The starting design is a nanobody modelled against a thioredoxin-dependent peroxiredoxin from Actinomycetota, which it meets with all three CDR loops and part of its framework. The structures and binding effects described here are predictions, not measurements.

Target: MSIRLEPGDTAPDFTLTDDTGAPVSLADFHGRKVILYAYPKAMTPGCTTQACDFTESLDRLQGEGYDVVGVSPDSPASLAKFRERDHLTIRLLSDPDKAMLTAYGAFGEKKNYGKVVQGVIRSTFVVDEAGKIANAWYNVKATGHVAKLRRDLGLD

Starting design: QVQLVESGGGLVQAGASLRLSCAASGSTFNSTNSLVGWYRQAPGKQRELVAAILNKNGATNYADSVKGRFTISRDRAKNMVYLQMNSLKPEDTAVYYCNFYLFTGYSSDQSWGQGTQVTVSS

The predicted pose of the binder on its target:
């Protein structure tokens, strides 16, 4: 049985380093809703599409009371390159030990070309203003995800 | 603060079994909002996750290299977490660390043990 979060769960806490080297914790978002999304690797096609789509929607999402934070095992330096290359404006956090990703169930078994492997599971979580999981989606598709997320949150 | 002490390491032949124990103290160890994990670090390598168990429902996660051979479990009454290691290979040689990660209070709260050496000879 793999680790998974459900609505109503206390969101796992974290303090991670962003692409500038600054510490960012879940507590920084208290009082606001936050979309946390997990992706395997910066600057790959699917992950780039997803990050660019979130960047494009960021102003609208913030206007509805949501911050957007991406998490991957990439180093802060790699995330800085990703931001610069693709003109990203969302928060980018580094989890090189995968401790936060594991606690969220975003690292574990997944299918890759029909085989079961261990890796980052593309996932999206909404954490409410009080630090509780409001939504958890696992095994999301990179293409079209942000549009689907907006519909699922009733924002379109 | 949770304090953790690992034991059960040693020198064994390839194919043998070992059981690591992690003894915990502290009032928050049995919090349902916590994760206990085993990590390992070989010389010159980064520490890697071996296995984790979520206290709330017993859900587990395993590294690919140990899946099917290692089993994490816990005994809440004794404040213990175990790692049963079967079919040991020389590449399992490392210092093994117990880790406790608490999800409450909006801050990271992790505790690490001192580690126990596992050496697997061919």
């Amino acid at each position: 049985m793999s680790i998974r979060l459900e609505p109503g769960d206390t969101a796992p806490d974290f303090t991670l380093t962003d692409d500038t080297g600054a510490p960012v914790s879940l507590a920084d978002f208290h009082g606001r809703k936050v979309i946390l999304y997990a992706y395997p690797k910066a600057m790959t096609p699917g992950c780039t599409t997803q990050a660019c789509d979130f960047t494009e929607s960021l102003d609208r999402l913030q206007g509805e009371g949501y911050d957007v934070v991406g998490v991957s095992p990439d180093s802060p330096a790699s995330l800085a390159k990703f931001r610069e290359r693709d003109h990203l404006t969302i928060r980018l956090l580094s989890d090189p030990d995968k401790a936060m990703l594991t606690a969220y169930g975003a690292f574990g078994e997944k299918k890759n070309y029909g085989k079961v492997v261990q890796g980052v599971i593309r996932s999206t979580f909404v954490v409410d203003e009080a630090g509780k999981i409001a939504n958890a989606w696992y095994n999301v598709k990179a293409t079209g995800h942000v549009a689907k997320l907006r519909r699922d949150l009733g924002l379109d | 603060q949770v304090q953790l002490v690992e034991s059960g390491g040693g020198l064994v032949q390839a194919g043998a079994s070992l059981r690591l124990s992690c003894a915990a103290s502290g009032s928050t160890f049995n919090s349902t909002n916590s994760l206990v994990g085993w990590y390992r670090q070989a010389p010159g390598k980064q520490r890697e996750l071996v296995a984790a168990i979520l206290n709330k429902n017993g859900a587990t996660n395993y590294a690919d290299s140990v899946k099917g051979r290692f089993t994490i479990s816990r005994d809440r009454a004794k404040n213990m977490v175990y790692l049963q290691m079967n079919s040991l290979k020389p590449e399992d040689t490392a210092v093994y660390y117990c880790n406790f990660y608490l999800f409450t209070g909006y801050s990271s709260d992790q505790s690490w043990g001192q580690g126990t050496q596992v050496t697997v000879s061919s």

Numbering is sequential along each chain and follows no antibody scheme. The binder's CDR2 lies along the target's N-terminus, while its CDR1 rests against a target helix at Thr102 and Ala103. CDR3 gathers hydrogen bonds around the target's Asp13 and reaches toward its His30 and Gly131. The framework adds contacts with the target's Glu109, Val117 and Gln118.

The first step changes the binder's Asn57 to Val in CDR2. With this mutation, the binder may well hold the target far less avidly. Asn57 only grazes the target's Met1, yet the variant has no reliable predicted pose. So faint a contact does not explain the loss, and Asn57 stays.

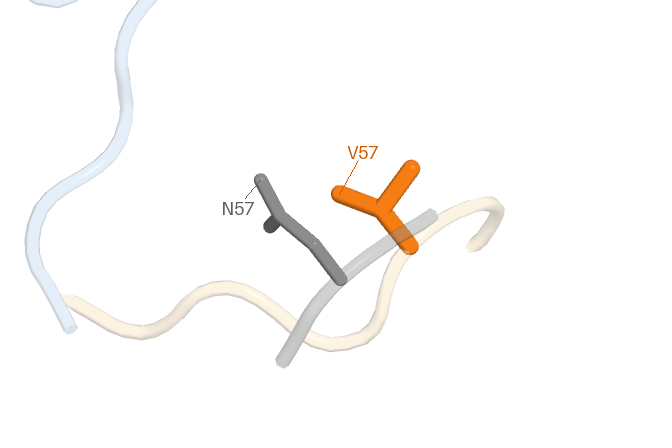
Asn57 to Val, with the old side chain in gray and the new one in orange; target residues, blue in these close-ups, are too distant to appear here. Here and below, any dashes link polar atoms that lie close in one sampled model; the description keeps to bonds found in a majority of the models.

Once Asp109 to Pro is introduced in CDR3, the predicted interaction strengthens. Neither residue makes steady contact with the target, and the binder's Ser107 even loses a backbone hydrogen bond to the target's Asp13. Proline restricts the backbone, so it may favor a useful loop shape, although the contacts do not show this. Pro109 is carried forward.

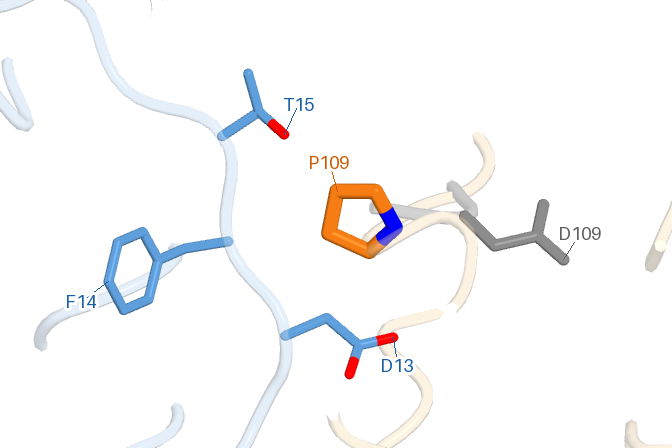
Asp109 to Pro, with the target's Asp13, Phe14 and Thr15.

Next comes Asn61 to Asp in CDR2, and against the best design so far, the variant is predicted to bind more weakly. Asn61 hydrogen-bonds to the target's Gln118 and to the backbone of its Phe107, whereas Asp only brushes the surface. The two are similar in shape, so the likely problem is trading a hydrogen bond donor for a negative charge. Asn61 is retained.

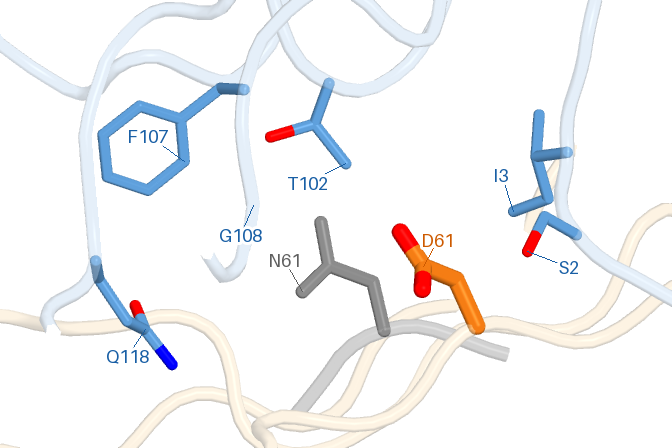
Asn61 to Asp, with target residues including Ile3, Phe107 and Gln118.

Under Leu35 to Glu in CDR1, predicted binding is far worse. Leucine nestles against the target's Thr102 and Ala103, but with glutamate no convincing bound arrangement emerges. Burying a charge against this small, largely nonpolar patch is probably costly, and the mutation is dropped.

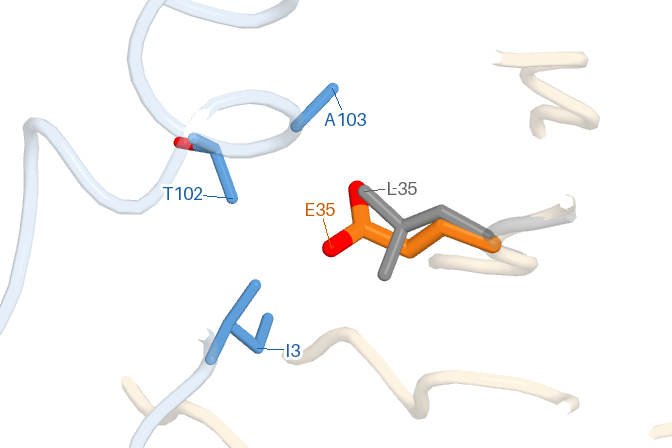
Leu35 to Glu, with the variant laid onto the earlier pose beside the target's Ile3, Thr102 and Ala103.

With Asn33 to Ser, also in CDR1, the binder is expected to bind much as before. Both small polar residues merely skim the target's Thr10, so there seems to be little to gain or lose in the swap. The design keeps Asn33.

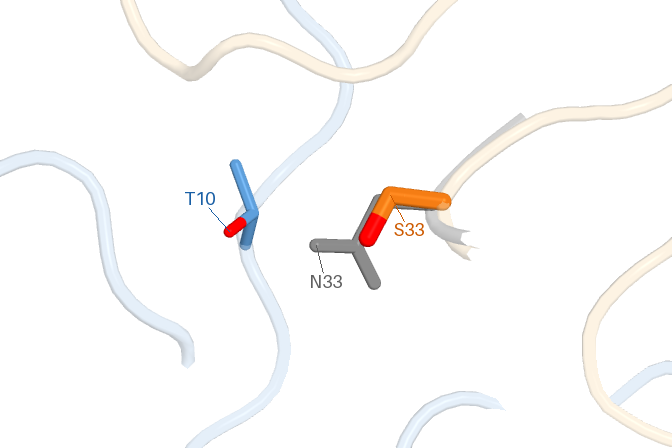
Asn33 to Ser, with the target's Thr10.

Once Gly105 to Ala enters CDR3, the modelled interaction strengthens greatly. Glycine's backbone hydrogen bond to the target's Asp13 gives way to alanine packing against the target's Gly131. Meanwhile, the binder's Thr104 and Ser107 gain backbone hydrogen bonds to Asp13, although its Tyr101 stops packing there. The added methyl group may both fill a little space and steady the loop. Ala105 joins Pro109 in the best design so far.

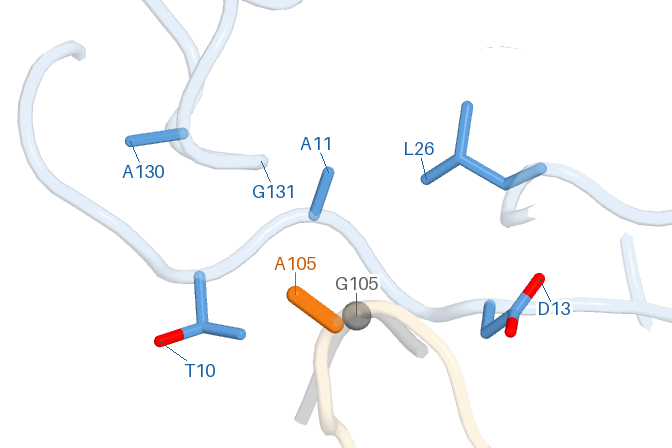
Gly105 to Ala, with target residues including Asp13, Ala130 and Gly131.

Changing Ala52 to His in CDR2 gives a variant predicted to bind far more weakly than the best design so far. Alanine sits just within reach of the target's Thr102, and the histidine variant cannot be placed with confidence. A plausible reading is that there is no room for a ring here. Ala52 remains.

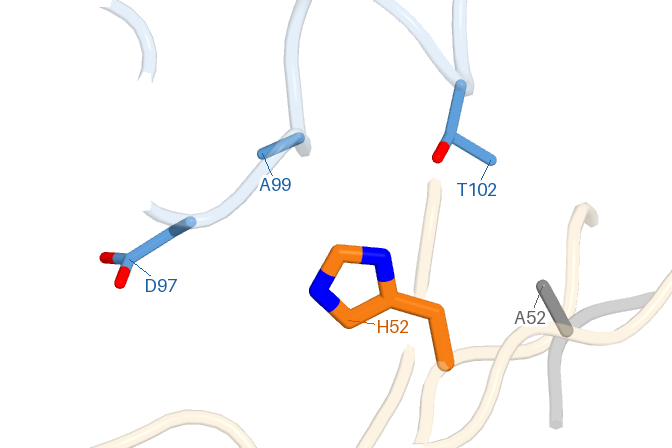
Ala52 to His, with the target's Asp97, Ala99 and Thr102.

Under Thr104 to Ile in CDR3, computed binding is better. Threonine shares a backbone hydrogen bond with the target's Asp13, while isoleucine only lightly touches that residue and the target's Thr10. Elsewhere, the binder's Ser108 gains packing against the target's Pro12 and a hydrogen bond to the Asp13 backbone, while its Tyr101 and Tyr106 give up some contacts. The benefit may therefore come from the loop settling differently. Ile104 is carried forward.

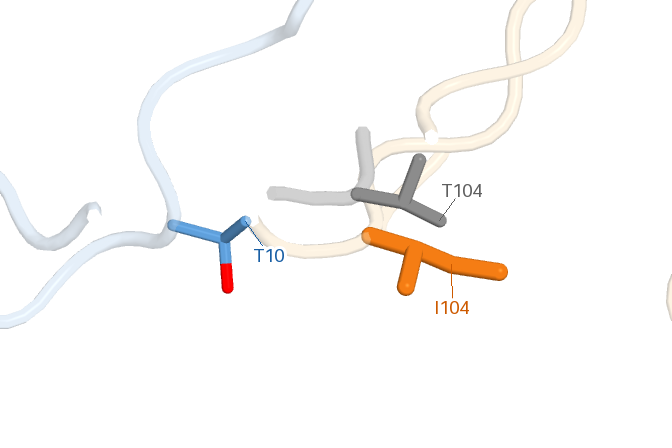
Thr104 to Ile, with the target's Thr10.

With Thr60 to Tyr in CDR2, the binder may well bind about as it did before. This position holds the target's Met1 through a hydrogen bond between the two backbones, which tyrosine preserves. That probably explains why a much larger side chain makes so little difference. Thr60 stays.

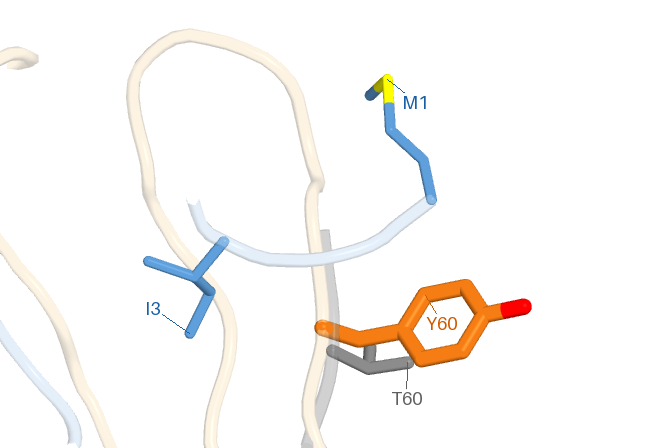
Thr60 to Tyr, with the target's Met1 and Ile3.

Once Tyr106 to Ile is introduced in CDR3, the predicted interaction weakens sharply. Tyrosine lies against the target's Leu26, Ala27, His30, Ala130 and Gly131, and hydrogen-bonds to the backbone of its Asp128, Glu129 and Gly131. Isoleucine makes no lasting contact, which suggests that hydrophobicity alone cannot replace the ring and its hydroxyl. The design keeps Tyr106.

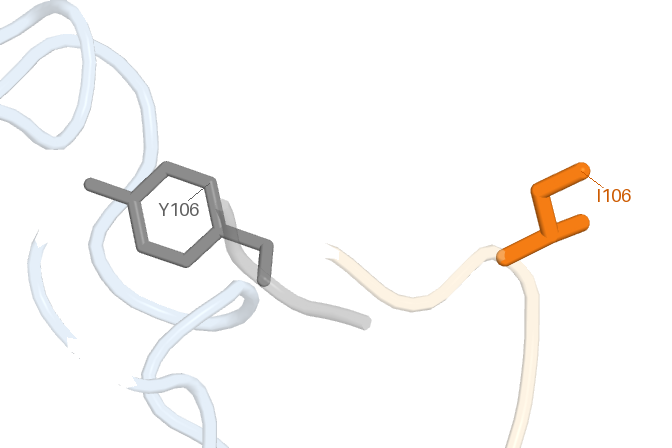
Tyr106 to Ile, with the old binder laid onto the new pose and no target residue near enough to draw.

At the same position, Tyr106 to Lys is predicted to bind more weakly than the best design so far. Lysine is long and can donate hydrogen bonds, yet it too holds none of tyrosine's contacts. Together, the two replacements suggest that this site prefers a flat aromatic surface with a polar tip. Tyrosine again stays.

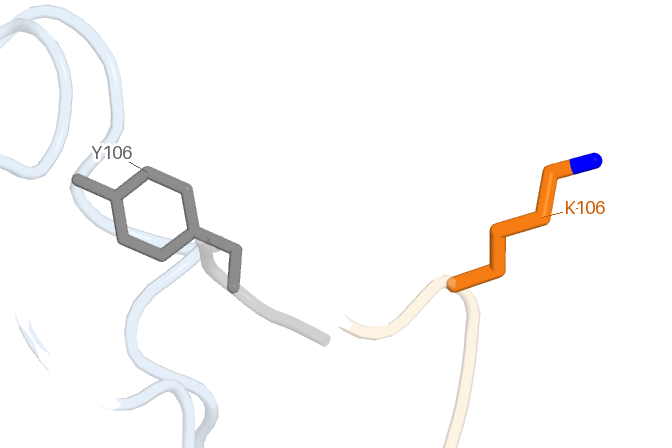
Tyr106 to Lys, with the old binder laid onto the new pose and no target residue near enough to draw.

Under Ser107 to Asp in CDR3, modelled binding is essentially unaffected. By now Ser107 only grazes the target's Asp13, and aspartate does the same. The new charge may be exposed enough to water to avoid much repulsion. The mutation is not adopted.

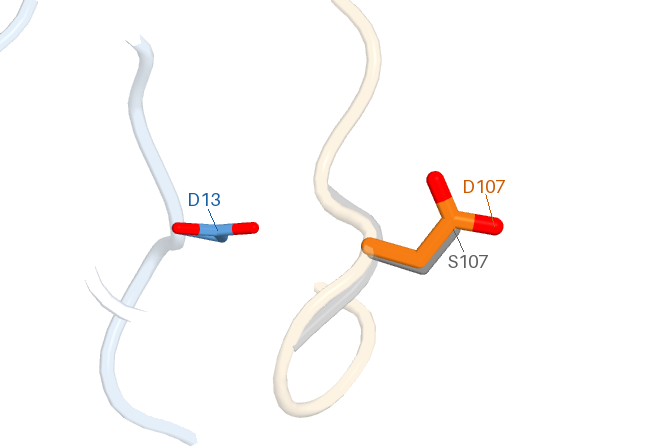
Ser107 to Asp, with the target's Asp13.

With Phe103 to Thr in CDR3, the binder is expected to bind far less avidly. The phenylalanine ring covers the target's Thr10, Pro12 and Ala103, while the threonine variant finds no dependable pose. Threonine is probably too short to span that patch, and Phe103 is kept.

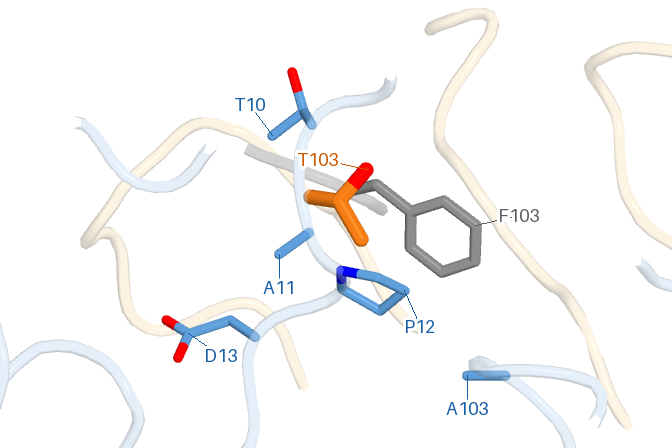
Phe103 to Thr, with target residues including Thr10, Pro12 and Ala103.

Once Ser108 to Arg is made in CDR3, the computed interaction becomes much weaker. Serine tucks against the target's Pro12 and Asp13 and hydrogen-bonds to the Asp13 backbone. Arginine manages only a glancing contact with Asp13 and forms no salt bridge, despite the opposite charges. Its bulk likely spoils a close fit, so Ser108 remains.

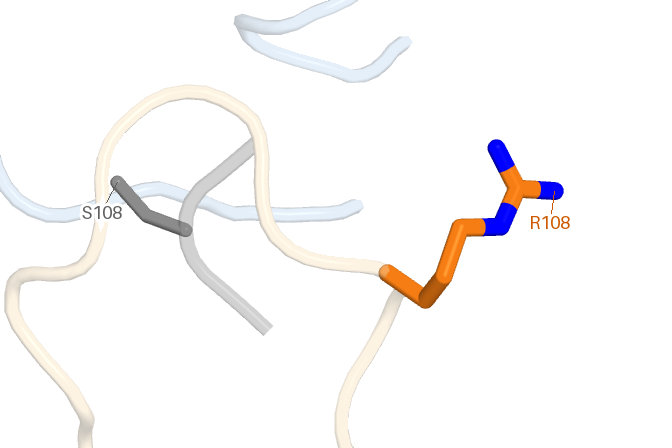
Ser108 to Arg, with the old binder laid onto the new pose and no target residue near enough to draw.

Set against the best design so far, Phe103 to Pro in CDR3 is predicted to bind far more weakly. The ring that meets the target's Thr10, Pro12 and Ala103 is gone, and the variant's placement is uncertain. Proline may also distort the backbone, but the missing aromatic surface would account for both replacements tried here. Phe103 stays.

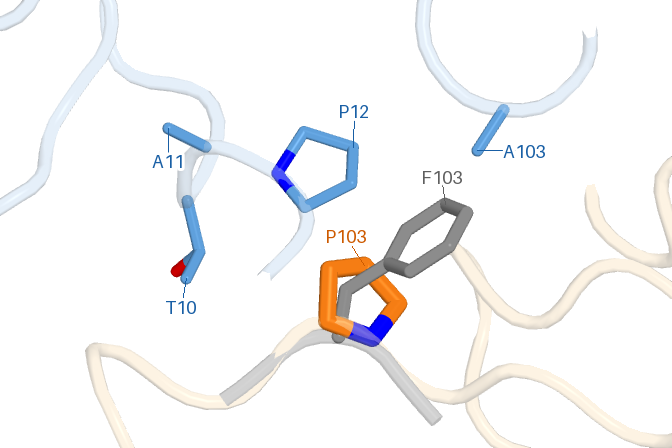
Phe103 to Pro, with the target's Thr10, Ala11, Pro12 and Ala103.

The best design overall combines Asp109 to Pro, Gly105 to Ala and Thr104 to Ile, all in CDR3. It is predicted to bind far better than the starting design, and its interface is modelled with confidence.

Final design: QVQLVESGGGLVQAGASLRLSCAASGSTFNSTNSLVGWYRQAPGKQRELVAAILNKNGATNYADSVKGRFTISRDRAKNMVYLQMNSLKPEDTAVYYCNFYLFIAYSSPQSWGQGTQVTVSS

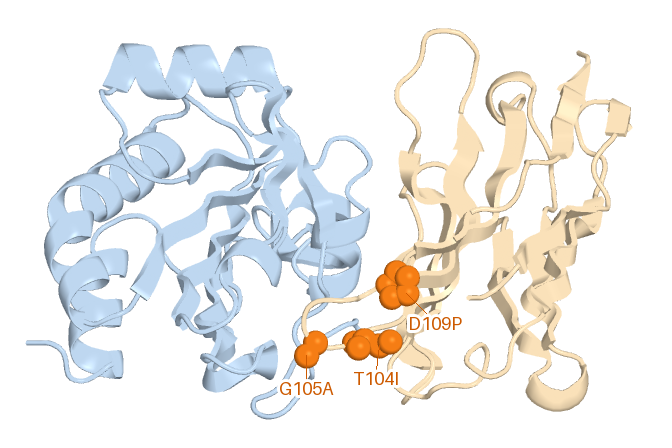
The whole final complex, with the target in pale blue, the binder in pale orange and the binder's Ile104, Ala105 and Pro109 side chains as orange spheres.

Against this target, the predictions favor a binder with two aromatic anchors in CDR3: Phe103 on the patch around the target's Pro12, and Tyr106 between the target's Leu26 to His30 and Asp128 to Gly131 stretches. They also favor a small polar Ser108 beside the target's Asp13, a hydrophobic Leu35 against the target helix at Thr102, and a neutral Asn61 that can hydrogen-bond to the target's Phe107 backbone. Salt bridges from the binder's Lys56 and Lys67 to the target's Asp9 and Glu109 extend the modelled interface, although no step tests them.

The predicted gains come from Ile104, Ala105 and Pro109, which touch the target little in the final model and may work by shaping the loop around its anchors. The changes to avoid in the binder are removing either ring, placing an acid at 35 or 61, adding bulk at 52 or 108, and swapping Asn57 for valine.